# Substitutions in a minibinder for a YgiT-type zinc finger protein

A phenylalanine in a loop near the target's N-terminus meets side chains from two binder helices. The target is a bacterial YgiT-type zinc finger domain-containing protein, and its partner is an 84-residue minibinder. Every structure and outcome here is a computed estimate, not a measurement.

Target sequence: MTCFICKGNLEQSTTTYMTDYNGCYIIIKNVPCTKCTQCGEEYLNGVTLEKIEKILGKFKSILTEIAIVDFDKAA

Starting binder: NRRARALAALENLEIGLVQILKMDFRDARKYRKAMRNFREIGRKNFGGALEKLFSKIERMKEGEEKEVYRYYKRVARRLLDAAN

Predicted structure:
């Protein structure tokens, strides 16, 4: 697999996905990604992004300021 | 193997598309570089088959990201099936 920024090689890795959702800060740890070994750009695939959206959906009905979850342990 | 090569190219294009759909327009140089390489890889592997996709990405409005992604998945499935 080739990086779309610098054409370097990609390797399997994990990342922390953080987003501000309806005034709630949601941090998802250990998210699978591919990372460029040359420039460090990180890429998510469609399956990973779909699961992130399902995880975020669980917090639409919860009133909290910060949530920290693990990608593999959340829904 | 033609099918294996098509699958690898489509998997590479998928992660590129996901990244492009997530990009903040304030990073216009990164977006342009990613789009240039996306078109290059798409044309090299599939000729003109992805031209409508490129147009949809360029004309995309906020909130249309999932529709563009679903369109890609349909075209990718057809391209993979045709690579026998």
């Amino acid at each position: 697999m080739t990086c779309f920024i610098c054409k370097g090689n990609l390797e399997q890795s994990t990342t922390t996905y953080m987003t501000d959702y309806n005034g709630c800060y949601i941090i998802i740890k250990n998210v699978p990604c591919t990372k460029c070994t040359q420039c460090g750009e990180e890429y998510l695939n469609g399956v990973t992004l779909e699961k992130i959206e399902k995880i975020l959906g669980k917090f639409k009905s919860i009133l909290t300021e910060i949530a920290i979850v693990d990608f593999d342990k959340a829904a | 193997n033609r099918r294996a090569r098509a699958l690898a190219a489509l998997e590479n294009l998928e992660i590129g598309l996901v990244q492009i759909l997530k990009m903040d327009f304030r990073d216009a140089r990164k977006y342009r570089k990613a789009m240039r390489n996306f078109r290059e890889i798409g044309r090299k592997n599939f000729g003109g088959a992805l031209e409508k996709l490129f147009s949809k990405i360029e004309r995309m409005k906020e909130g249309e990201e999932k529709e563009v992604y679903r369109y890609y998945k349909r075209v990718a499935r057809r391209l993979l099936d045709a690579a026998n």

Each candidate is compared with the working design, the best so far. Substitutions always belong to the binder.

## Asn12Glu

Problem: Does Asn12Glu retain less affinity than the starting binder?

Solution: Yes, far less is predicted. Asn12, in helix 1, rests against target Met1 and Phe4 and hydrogen-bonds to the Thr2 backbone. With glutamate, the binder cannot be placed reliably, perhaps because charge suits this greasy spot poorly.

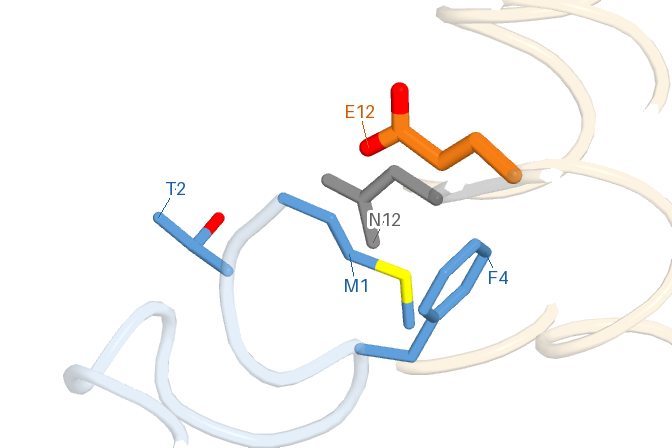
Asn12Glu, with the old side chain gray, the new one orange, and target Met1, Thr2 and Phe4 blue. The close-ups each come from a single predicted structure, whose polar contacts are dashed; the description keeps to bonds found in a majority of the models.

## Glu14Asp

Problem: Which way does Glu14Asp move binding?

Solution: Sharply upward, by prediction. Both acids hydrogen-bond from helix 1 to the target's Gly46 backbone, but binder Ile15 now also meets target Leu44. The shorter side chain may draw the helix closer. Asp14 joins the working design.

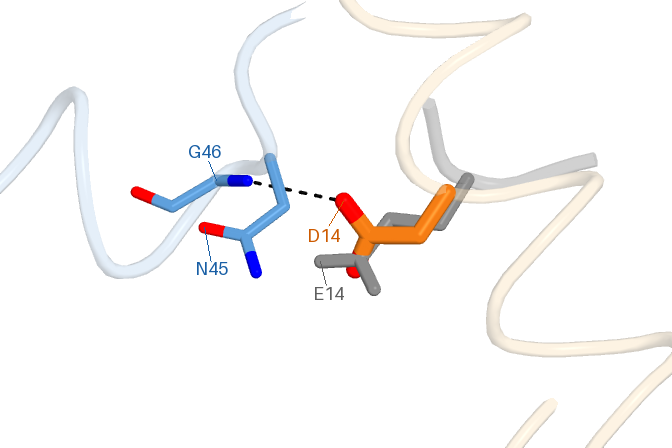
Glu14Asp beside target Asn45 and Gly46.

## Asn12Gly

Problem: What would you expect from Asn12Gly?

Solution: Expect much weaker binding. Glycine loses the bond to target Thr2 and only grazes Met1 and Phe4. Binder Ile15, Gln19 and Lys33 also lose contacts, suggesting that position 12 helps seat the wider interface.

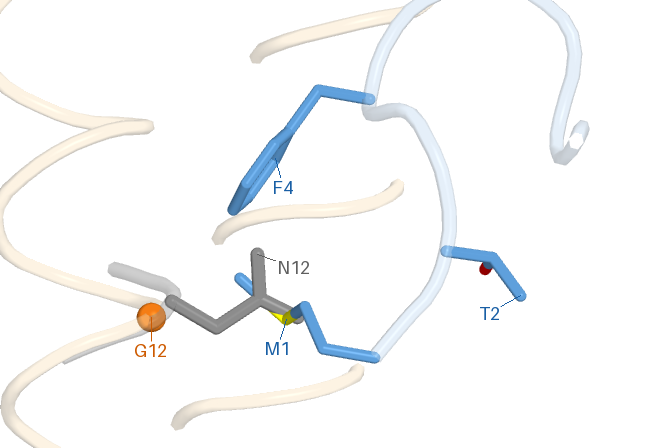
Asn12Gly beside target Met1, Thr2 and Phe4.

## Asn37Arg

Problem: Would Asn37Arg be preferred over the working design?

Solution: No, the working design is predicted to bind better. Arginine, in helix 2, still touches target Phe4 but lacks asparagine's hydrogen bond to its backbone. Binder Glu40 also loses its salt bridge to target Lys7, possibly disturbed by the added positive charge.

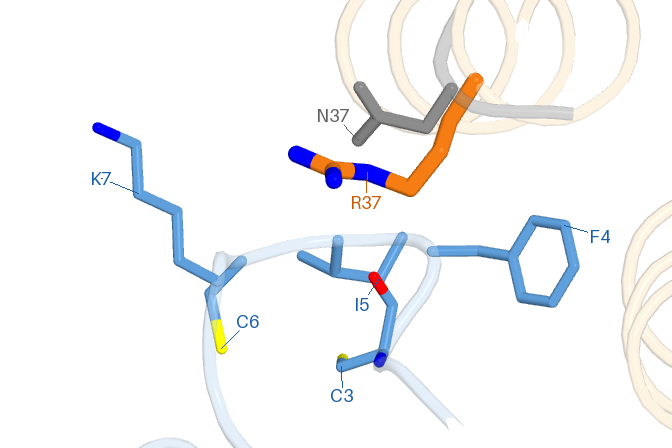
Asn37Arg beside target Phe4, Ile5 and Lys7.

## Glu11Asp

Problem: Is Glu11Asp an upgrade?

Solution: No, it is a predicted sideways move. Either acid at this helix 1 position only brushes target Met1, so shortening it probably changes little. Glu11 stays.

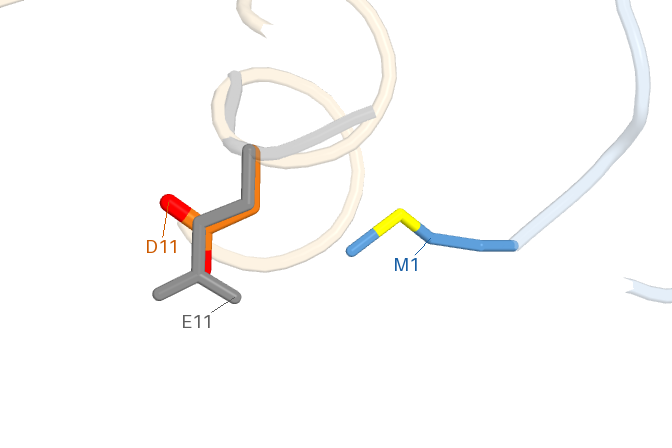
Glu11Asp near target Met1.

## Gln19Tyr

Problem: Does the Gln19Tyr candidate hold less affinity than the working design?

Solution: No, it is modelled to hold more. Tyrosine, in helix 1, keeps glutamine's hydrogen bond to target Glu41 and its contact with Tyr43. It gives up a bond to the target's Glu42 backbone but lies against Ile5 and Glu41, and the ring's broader packing plausibly outweighs that loss. Tyr19 is carried forward.

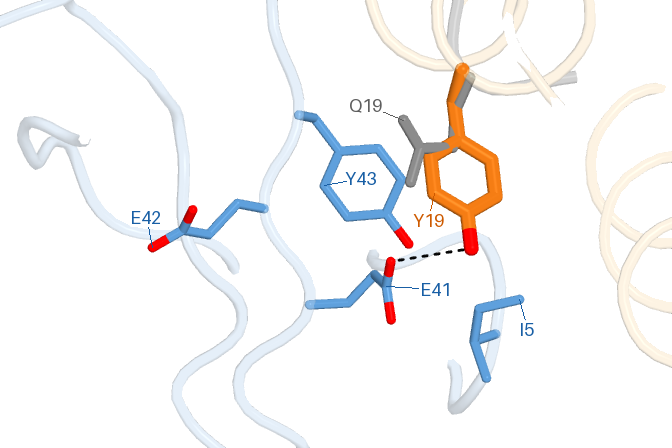
Gln19Tyr among target Ile5, Glu41, Glu42 and Tyr43.

## Asn37Tyr

Problem: In which direction does Asn37Tyr shift binding?

Solution: Steeply downward, as computed. Tyrosine scarcely reaches target Phe4 and loses the bond to its backbone. The binder shifts, and its Asn12 no longer bonds to target Thr2. Like arginine, tyrosine seems too large to replace the short amide.

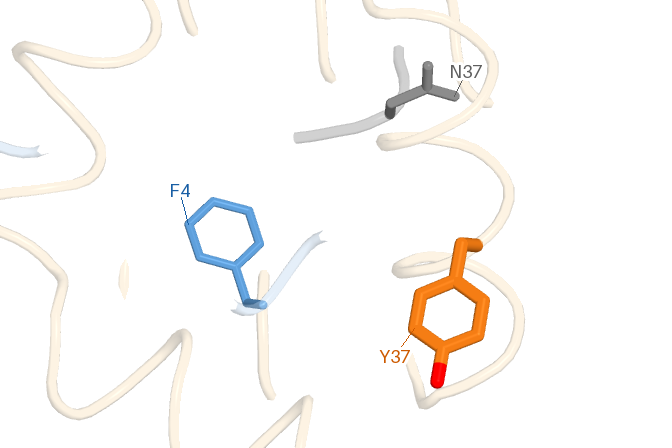
Asn37Tyr near target Phe4, with the old binder laid onto the new pose.

## Asn12Glu and Gly16Glu

Problem: What should happen if Asn12Glu and Gly16Glu are applied together?

Solution: Expect far weaker binding. Beforehand, Asn12 bonds to target Thr2, while Gly16, a helical turn away, skims target Phe4. Afterward, no dependable arrangement emerges. Asn12Glu does this alone in the starting binder, so the effect of Gly16Glu remains unknown.

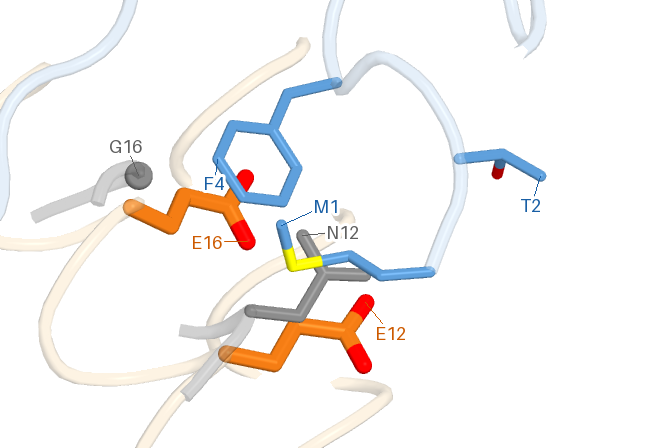
Asn12Glu and Gly16Glu near target Met1, Thr2 and Phe4.

## Lys22Trp

Problem: Would you choose Lys22Trp for engaging the target?

Solution: No, neither version is predicted to bind better. Both side chains reach from helix 1 to target Leu49, and the large ring finds no additional partner. Lys22 stays.

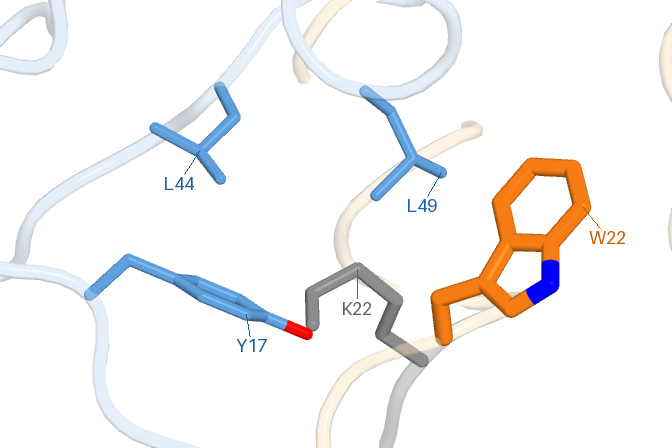
Lys22Trp near target Tyr17, Leu44 and Leu49.

## Asn12Phe

Problem: Does Asn12Phe upgrade the working design?

Solution: No, it is a large predicted downgrade. The ring spreads across target Met1, Thr2, Phe4 and Leu10 but cannot supply asparagine's hydrogen bond to the Thr2 backbone. Extra packing apparently does not compensate.

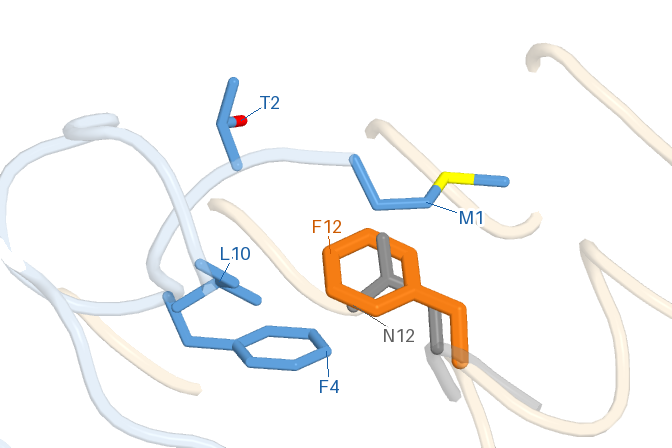
Asn12Phe among target Met1, Thr2, Phe4 and Leu10.

## Ala34Gly

Problem: Does Ala34Gly leave the binder with less affinity?

Solution: Yes, much less in the model. Both residues make only glancing contact with target Phe4 and Ile5, so the contacts do not explain this. Glycine's flexibility may destabilize helix 2.

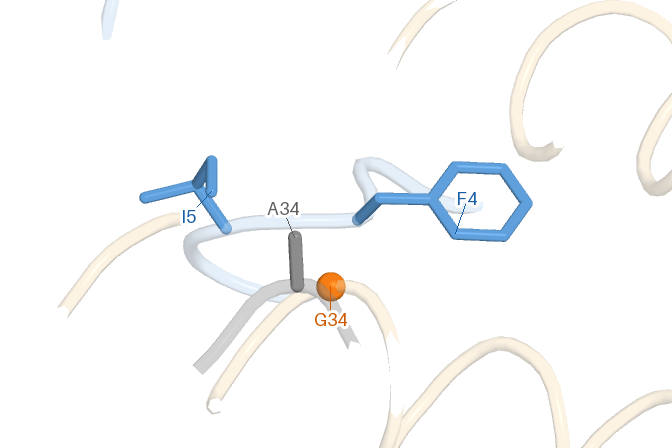
Ala34Gly beside target Phe4 and Ile5.

## Asp14Ser and Ile15Phe

Problem: Which way does binding go with Asp14Ser and Ile15Phe?

Solution: Far downward, by prediction. Serine loses the bond to the target's Gly46 backbone. Phenylalanine keeps most of isoleucine's neighbors but trades target Phe4 for Thr34. Either substitution could be responsible, and a new salt bridge from binder Lys73 to target Glu50 does not rescue the candidate.

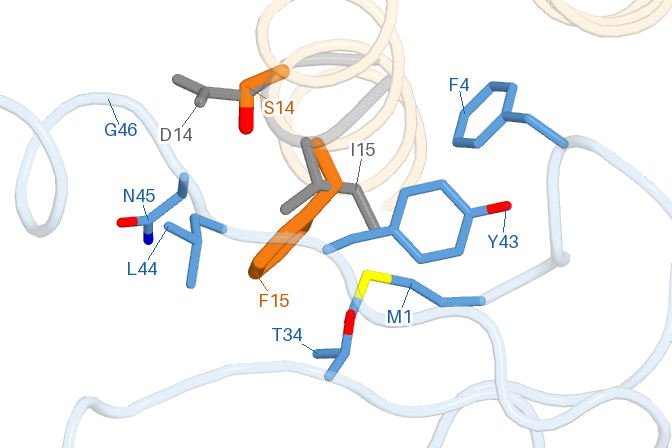
Asp14Ser and Ile15Phe near target Phe4, Thr34, Tyr43 and Gly46.

## Asn12His and Asp24Lys

Problem: What would you anticipate from Asn12His with Asp24Lys?

Solution: Expect stronger binding, probably. Histidine keeps the bond to the target's Thr2 backbone and extends the packing from Met1 to Thr2 and Phe4. Binder position 24, in helix 1, has no lasting target contact before or after. A ring that also hydrogen-bonds is an appealing explanation, but neither substitution is tested alone. Both enter the working design.

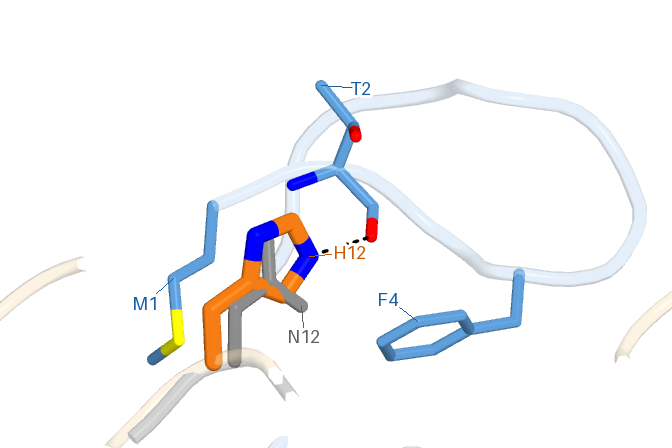
Asn12His beside target Met1, Thr2 and Phe4.

## Lys66Arg

Problem: Is the Lys66Arg candidate preferable to the working design?

Solution: No, their computed binding is about equal. Both residues form a salt bridge from helix 4 to target Glu53, so either positive group seems to serve. Lys66 stays.

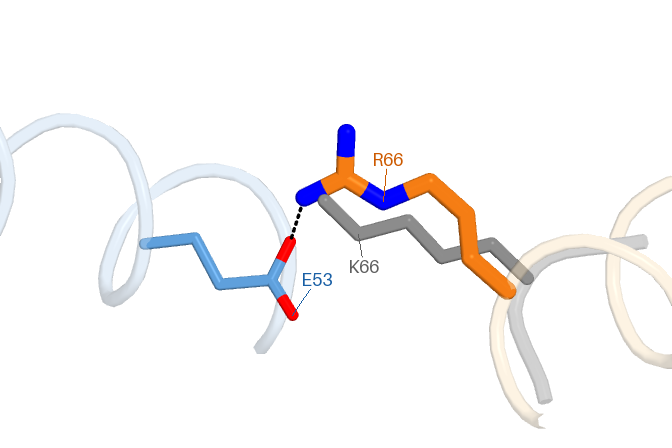
Lys66Arg near target Glu53.

## Lys33Ile

Problem: Is Lys33Ile a step up for binding?

Solution: No, the prediction is a step sideways. Both residues lean from helix 2 onto target Ile5, where lysine's hydrocarbon stem probably already offers what isoleucine would. Lys33 stays.

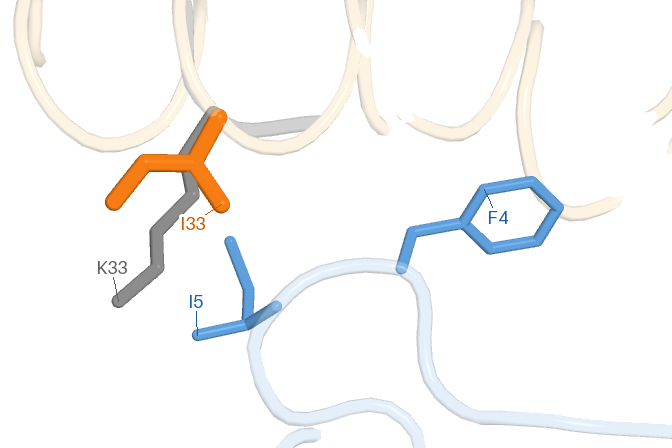
Lys33Ile beside target Phe4 and Ile5.

## Asp14Gln and Tyr19Arg

Problem: Does a candidate with Asp14Gln and Tyr19Arg retain less affinity?

Solution: Yes, its predicted affinity is far lower. Glutamine keeps the bond to target Gly46, and arginine forms a salt bridge with target Glu41 but loses tyrosine's contact with Ile5. Binder Ile15 and Val18 both lose contact with target Leu44. Looser packing may explain the drop, though the substitutions' effects cannot be separated.

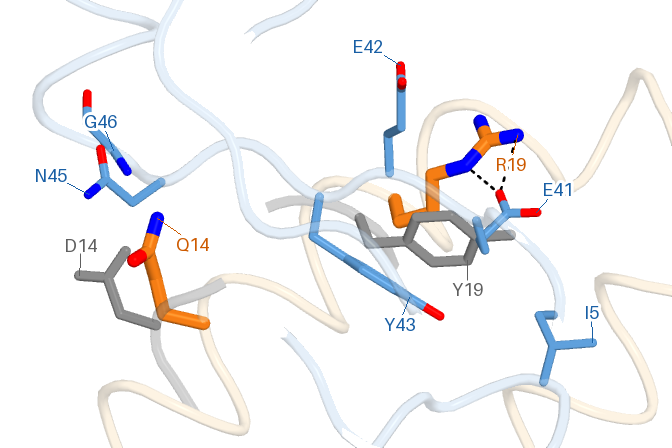
Asp14Gln and Tyr19Arg near target Ile5, Glu41, Tyr43 and Gly46.

## What this target wants

The best design carries Asn12His, Glu14Asp, Gln19Tyr and Asp24Lys. It ranks far above the start, with a confidently predicted interface.

Final binder: NRRARALAALEHLDIGLVYILKMKFRDARKYRKAMRNFREIGRKNFGGALEKLFSKIERMKEGEEKEVYRYYKRVARRLLDAAN

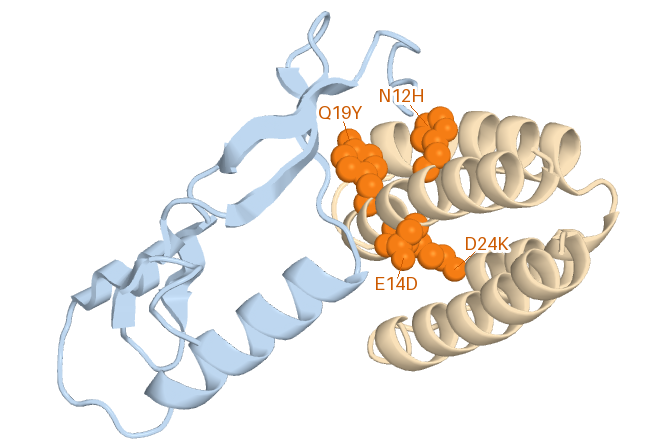
The final complex, with the target pale blue, the binder pale orange and the substituted side chains as orange spheres.

The predictions favor side chains that hydrogen-bond to the target's backbone: histidine or asparagine at binder position 12 for Thr2, a short aspartate at 14 for Gly46, and asparagine at 37 for Phe4.

Around these, they favor hydrophobic packing. Binder Ile15 and Val18 cover target Leu44 and Asn45, binder Phe38 and Ile41 meet target Phe4, and tyrosine at 19 spans target Ile5, Glu41 and Tyr43. Binder Lys30, Glu40 and Lys66 supply opposite charges to target Glu41, Lys7 and Glu53, although the need for these bridges is not tested directly.

The predictions disfavor glutamate, glycine or phenylalanine at binder position 12, bulky residues at 37, and glycine at 34, as well as both paired replacements involving Asp14. They are indifferent to the substitutions tried at 11, 22, 33 and 66.